# Mutating a nanobody against bacterial cytochrome C

The target was a bacterial cytochrome C, with this sequence: MKKVERGRYLVRIAGCNDCHTPGYLLGEGKVPEHLWLTGDKFGWRGPWGTTYASNLRLFVNAMTEDQWVAAARLLKARPPMPWFGLNSMHEEDLRALHQFIRHLGPAGEAAPAYVPPDQEPKPPYALFPSPPKEERK

The starting nanobody (VHH), numbered sequentially along its chain, was: QVQLVESGGGLVQPGGSLRLSCAASGSISRFASVGWYRQAPGEQRESVASMFNYGLIYYADSVKGRFTISRDNAKNTVALQMNSLKPEDTAVYYCHAASVAGGRIARYWGQGTQVTVSS

This is the structural model for those sequences.
């Protein structure tokens, strides 16, 4: 029970809800907990292509605690996911995250798949800043 | 309704190699996880190697460096290459997959294939 409370705290302060919980940022963090971490269909587009925040309720719950710890150590993702934060997290905190997300249980649908840079994703998506267009002749 | 069928088990001497294969009746590209578990007599089933979304691969500490998991999405197969086999690797090996739909995780198991490492 203490690890579940620790995991809840970590989800809040590490920013997991910011992208993985639809409406979290625009709702000022006022999203009911049963809706947390279900991933988002909102794309993040830049030079890397278009990425989507995965449904952690499905991704993490498909793993055992040991599998999650190993995966978090090795995760490498595309922007804007700050994967290096998970690589650096103490093992005890990674286990707390798993216990909290398991406590929430599976929910929602899988997030959309990554779209390579040479393909156009379905809206909606945010486009990361690009250089101003040059004036045409 | 996914069916998983393992093959490639058998008797091998210590230091030998085996390649296990798992054929799936549905597209494996849609699974949240695919992999291999094993169970020795009197022991609990343990994860040996698994592939997850985003290119993540898990190996149990006891098999790291000796076993390699791979998948062929076109053939709907998952393979486990087992090198430098030890008597401790003797177990029934099960193909496992998990799919996600409607807010639930569905788990599928194969029938198992026996691997015996004995001199």
């Amino acid at each position: 029970m203490k690890k579940v409370e620790r995991g809840r705290y970590l989800v809040r302060i590490a920013g997991c809800n910011d992208c993985h919980t639809p409406g979290y940022l625009l709702g000022e963090g006022k999203v009911p907990e049963h809706l947390w971490l279900t991933g988002d269909k909102f794309g993040w587009r830049g030079p890397w292509g278009t990425t989507y925040a995965s449904n952690l309720r499905l991704f993490v719950n498909a793993m055992t605690e040991d599998q999650w710890v190993a995966a978090a150590r090795l995760l490498k993702a595309r922007p804007p996911m700050p994967w290096f934060g998970l690589n650096s997290m103490h093992e005890e905190d990674l286990r707390a995250l798993h216990q909290f997300i398991r406590h929430l249980g599976p929910a929602g649908e899988a997030a959309p798949a990554y779209v390579p840079p040479d393909q156009e994703p379905k809206p909606p998506y945010a486009l990361f800043p690009s250089p101003p267009k040059e004036e045409r002749k | 309704q996914v069916q998983l069928v393992e093959s490639g088990g058998g008797l091998v001497q210590p230091g030998g190699s085996l390649r296990l294969s798992c054929a799936a009746s549905g597209s494996i590209s849609r699974f949240a996880s695919v992999g291999w578990y094993r169970q020795a007599p009197g022991e609990q089933r343990e994860s040996v190697a698994s592939m997850f979304n985003y290119g993540l691969i898990y190996y149990a500490d006891s098999v790291k460096g000796r076993f390699t998991i791979s998948r062929d999405n076109a053939k709907n197969t998952v393979a486990l290459q087992m090198n430098s086999l030890k008597p401790e690797d003797t177990a029934v090996y099960y193909c496992h997959a998990a799919s996600v739909a409607g807010g639930r995780i569905a788990r599928y198991w194969g029938q198992g294939t026996q691997v015996t490492v004995s001199s």

Every structure and binding effect described here is a computational prediction, not a measurement.

## Round 1: L56Y

In the nanobody's CDR2, L56 rested against target residues F59, A71 and L75. With tyrosine there, the design was predicted to bind more weakly than the starting sequence, which remained the reference. The variant could not be placed confidently on the target, but a large ring may fit this hydrophobic patch less easily than leucine.

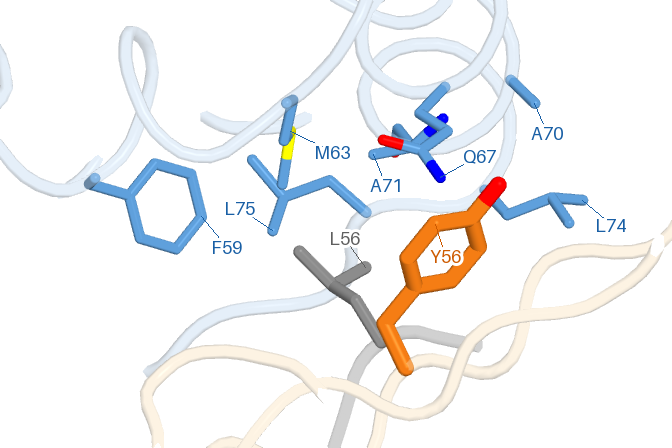
L56Y near target F59, A71 and L75, with the old side chain in gray, the new one in orange and the target's residues in blue. Only one of the repeated predictions is pictured each time, with dashes for its possible hydrogen bonds; the text counts only contacts that most of the models share.

## Round 2: V100Y

V100, in CDR3, touched target L58. Tyrosine was predicted to strengthen binding greatly, and this design became the reference.

Y100 kept the L58 contact and also reached target A110, suggesting that the ring covered nonpolar surface beyond valine's reach. Nanobody G103 gained a backbone-to-backbone hydrogen bond with target A107. Meanwhile, in CDR2, N53 eased away from target F59 and Y54 left target S54.

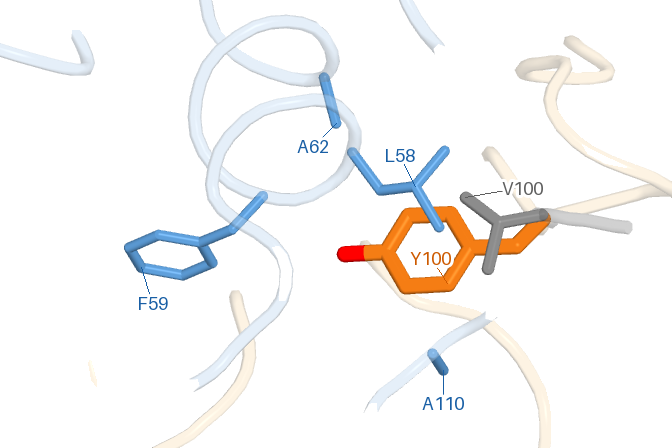
V100Y beside target L58, F59, A62 and A110.

## Round 3: F52G

The ring of CDR2 residue F52 lay against target M63 and Q67. The glycine variant scored far below the reference, and its position on the target was uncertain. Deleting the side chain probably left a gap and made the loop more flexible.

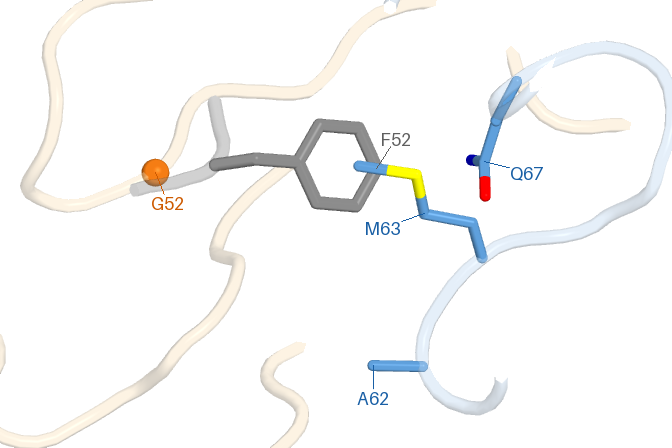
F52G, laid onto the earlier design's pose, with target A62, M63 and Q67.

## Round 4: R107G

R107, in CDR3, formed a hydrogen bond to the backbone of target N61. Predicted binding was far weaker with glycine. G107 made no lasting contact with the target, and its flexibility may also have unsettled the loop.

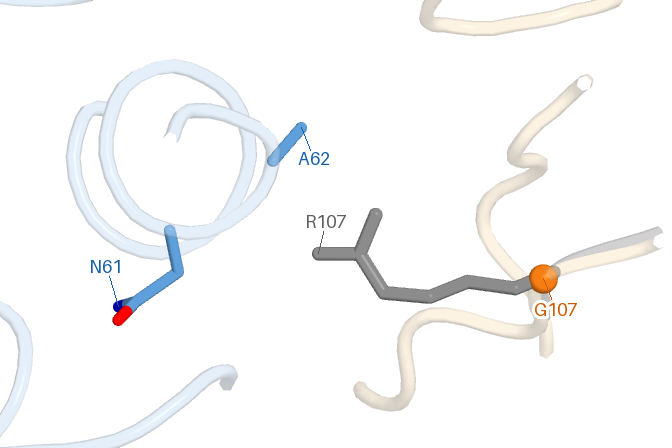
R107G next to target N61 and A62.

## Round 5: L56E

In the reference, nanobody L56 touched target F59, A71, L74 and L75. Glutamate was predicted to weaken binding severely, and no reliable pose emerged. A carboxylate is costly to remove from water, and these nonpolar neighbours would probably offer little compensation.

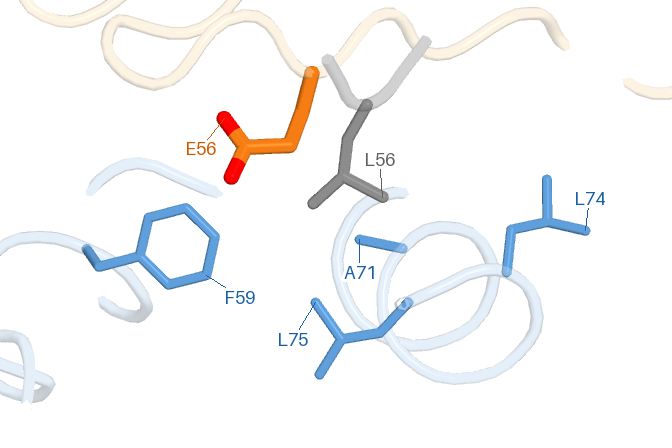
L56E among target F59, A71, L74 and L75.

## Round 6: S50Y and L56N

Both mutations lay in CDR2, where S50 hydrogen-bonded to target Q67 and L56 covered the patch around target A71 and L75. The pair scored far below the reference, leaving the binding geometry unclear. Tyrosine may have crowded Q67, or the polar asparagine may have suited the patch poorly, but the two effects could not be separated.

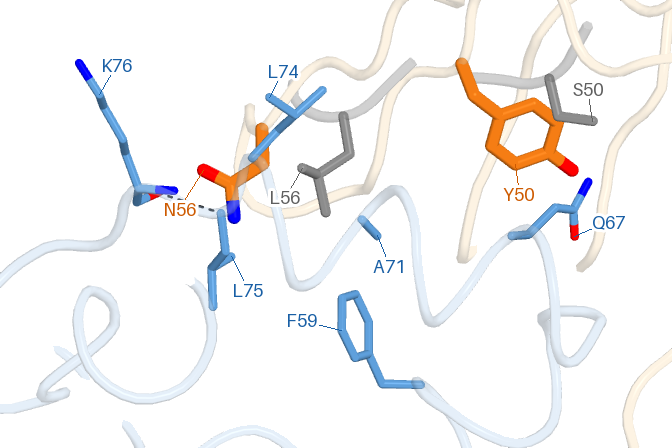
S50Y and L56N with target F59, Q67, A71, L74, L75 and K76.

## Round 7: N53E

CDR2 residue N53 only grazed target F59. With glutamate, the nanobody was predicted to bind more tightly, and the new reference carried both V100Y and N53E.

E53 settled against F59. Its extra methylene group may have met the ring while leaving the charge in water. No salt bridge appeared, so the contacts gave no reason to credit the charge itself.

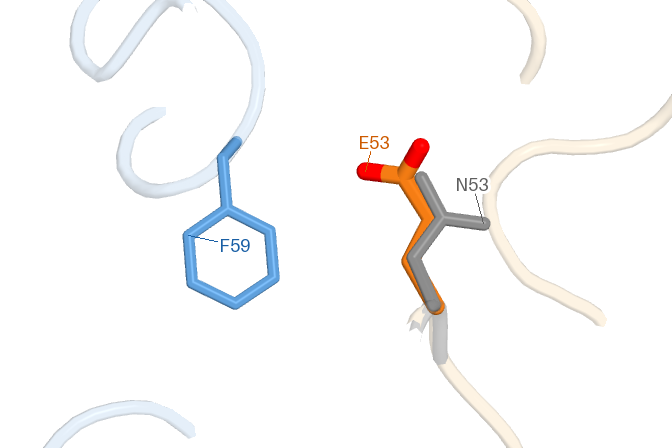
N53E beside target F59.

## Round 8: F52Y

This mutation added a hydroxyl to nanobody F52, which leaned on target M63 and Q67. The variant scored far below the reference.

Y52 retained both contacts and even added a hydrogen bond to Q67, so the contacts did not explain the loss. Perhaps burying the hydroxyl cost more than the bond returned. A new hydrogen bond is not automatically a gain.

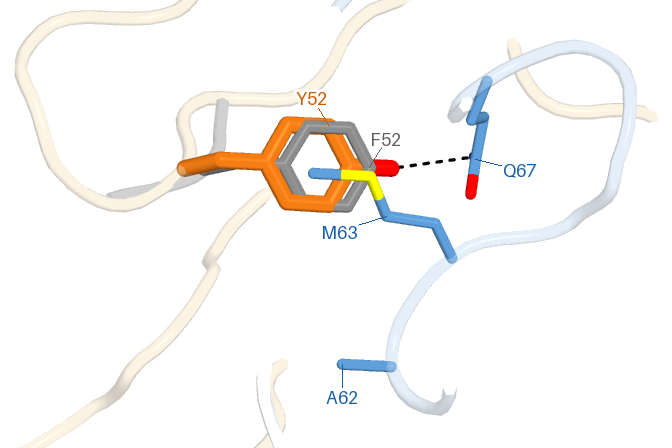
F52Y with target A62, M63 and Q67.

## Round 9: Y100D and R107Y

In CDR3, Y100 touched target L58 and A110, while R107 bonded to the backbone of target N61. Changing both was predicted to weaken binding greatly.

D100 touched only L58, Y107 preserved the bond to N61, and nanobody Y54 returned to target S54. Trading a ring for a short, charged group on a nonpolar surface was a plausible cause, although neither mutation was tested alone.

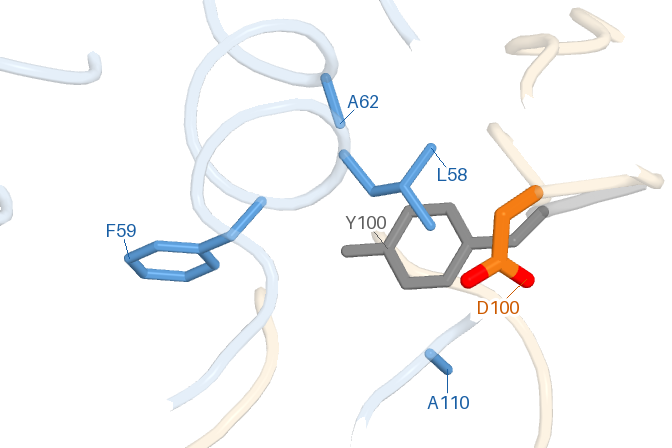
Y100D near target L58, F59, A62 and A110.

## Round 10: R107D

Aspartate reversed the charge of nanobody R107, the hydrogen-bond partner of target N61. Predicted binding was essentially unchanged, and the reference kept arginine.

D107 had no persistent target contact. Neither the positive charge nor the bond therefore seemed essential, and losing that bond could not by itself account for glycine's result in round 4.

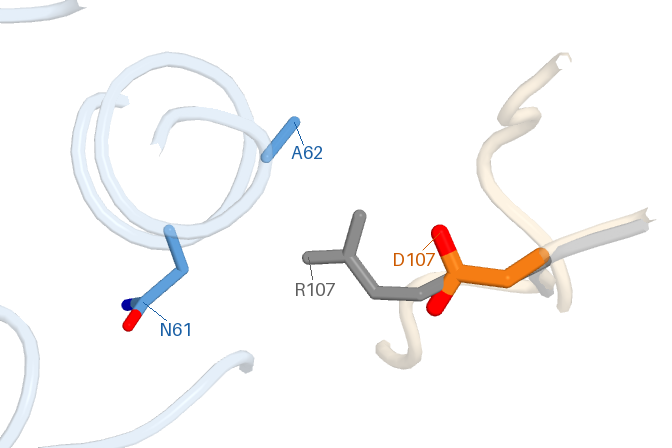
R107D beside target N61 and A62.

## Round 11: R107L

Next, leucine replaced the same CDR3 arginine that bonded to target N61. This design was predicted to bind more weakly than the reference.

Like aspartate, L107 found no stable partner on the target, so contacts did not distinguish them. A hydrophobic side chain left facing water may have been the disadvantage.

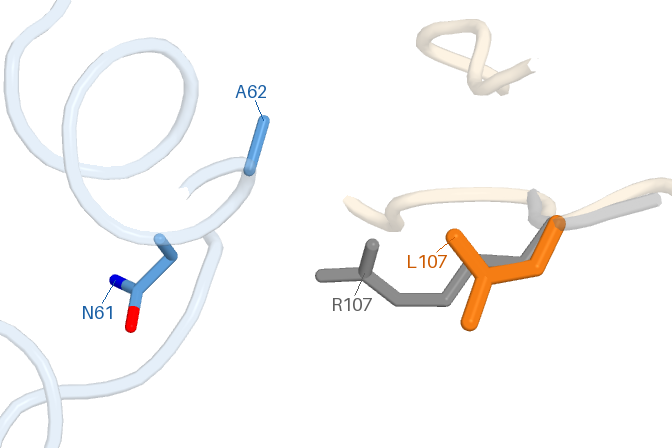
R107L alongside target N61 and A62.

## Round 12: Y100P

Proline took the place of nanobody Y100, whose ring spanned target L58 and A110. The result scored far below the reference.

P100 held on to L58 but lost A110, and nanobody Y54 again met target S54. Proline was probably too compact to span the site, and it may also have constrained the CDR3 backbone.

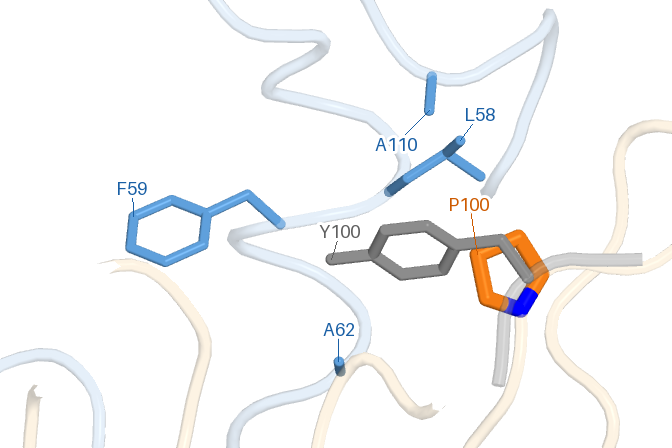
Y100P with target L58, F59, A62 and A110.

## Round 13: Y100N

The same tyrosine, lying on target L58 and A110, was changed to asparagine. Much weaker binding was predicted.

N100 reached only L58. Nanobody G103 lost its backbone bond with target A107, while nanobody Y54 regained target S54. Valine, aspartate, proline and asparagine all fell short of A110, which suggested that size and reach mattered here.

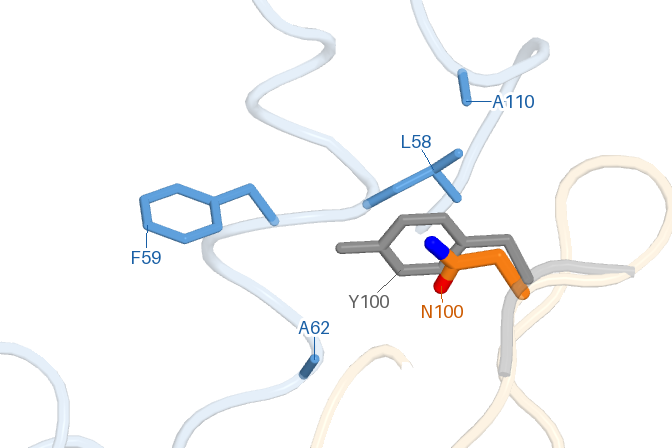
Y100N near target L58, F59, A62 and A110.

## Round 14: R107H

Histidine was substituted for nanobody R107, with its bond to the target N61 backbone. The variant scored about level with the reference, which was retained.

H107 did not engage the target consistently. Among the single mutations here, polar side chains were tolerated while leucine and glycine were not, as might be expected of a largely exposed position in a loop sensitive to flexibility.

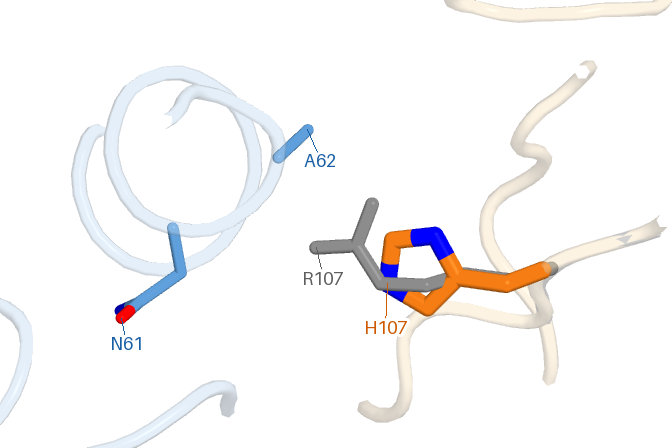
R107H next to target N61 and A62.

## Round 15: L56F

Nanobody L56, nestled against target F59, A71, L74 and L75, became phenylalanine. The mutation was predicted to weaken binding.

F56 touched only A71, so the larger side chain actually reached less of the patch. Together with round 1, this suggested that a rigid ring fitted poorly, with or without a hydroxyl.

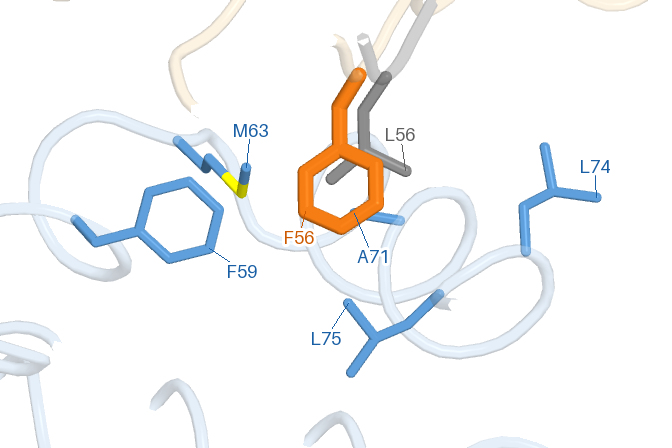
L56F among target F59, M63, A71, L74 and L75.

## Round 16: L56A and G102T

In CDR2, L56 contacted target F59, A71, L74 and L75, whereas G102 in CDR3 had no regular target partner. The double mutant was predicted to bind more tightly and became the reference.

A56 kept A71 and L75, and T102 packed against target E109. Nanobody Y54 gained contact with target L75 and a backbone-to-backbone hydrogen bond with target K76. Nanobody Y100 added target F59, although nanobody G103 lost its bond with target A107. Alanine may have let CDR2 settle closer while threonine extended the CDR3 contact, but neither could be credited alone.

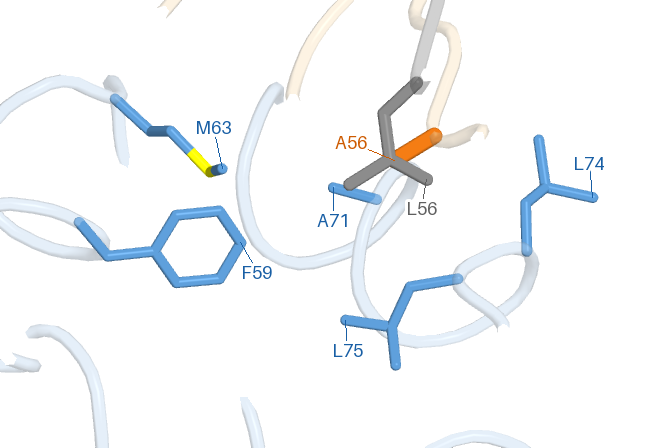
L56A with target F59, M63, A71, L74 and L75.

## The final design

The best design carried N53E, L56A, V100Y and G102T. It had a confidently modelled interface and was predicted to bind far more tightly than the starting nanobody.

Its sequence was: QVQLVESGGGLVQPGGSLRLSCAASGSISRFASVGWYRQAPGEQRESVASMFEYGAIYYADSVKGRFTISRDNAKNTVALQMNSLKPEDTAVYYCHAASYATGRIARYWGQGTQVTVSS

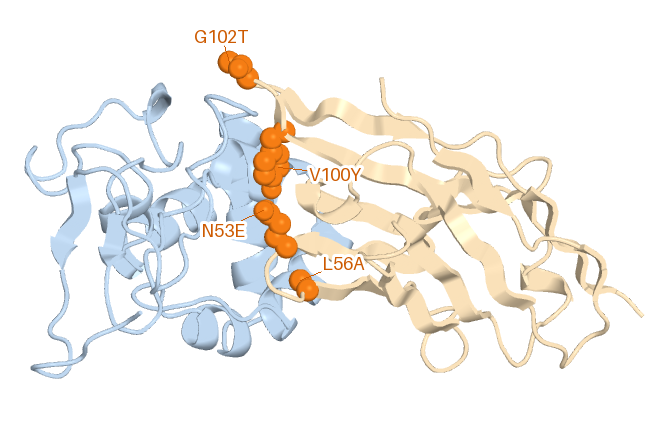
The final complex, with the target in pale blue, the nanobody in pale orange and the side chains that differ from the start as orange spheres.

## What the predictions favor

The predictions favored covering the target's helical surface around L58 and F59 with a large aromatic residue at nanobody position 100, long enough to reach A110. Tyrosine served well, and the smaller residues tried did not. Nanobody E53 and Y54 also lay against target F59, while I105 covered target L58 and A62.

Target Q67 was the polar hub, hydrogen-bonding to nanobody Y37, S47 and S50 and packing against F52 and Y58. Phenylalanine was preferred at nanobody position 52, where both removing the ring and adding a hydroxyl were heavily penalized.

The target's A71 and L75 patch favored an aliphatic residue at nanobody position 56, either leucine or, together with T102, alanine. Aromatic rings and glutamate were disfavored there. Backbone hydrogen bonds from nanobody Y54 to target K76 and from nanobody G103 to target G108 tied the binder to the neighbouring loops.

Nanobody R107 ended up bonded to the backbone of target A62, but aspartate and histidine had scored comparably in an earlier reference. At that position, the predictions favored keeping a polar side chain and avoiding leucine or glycine.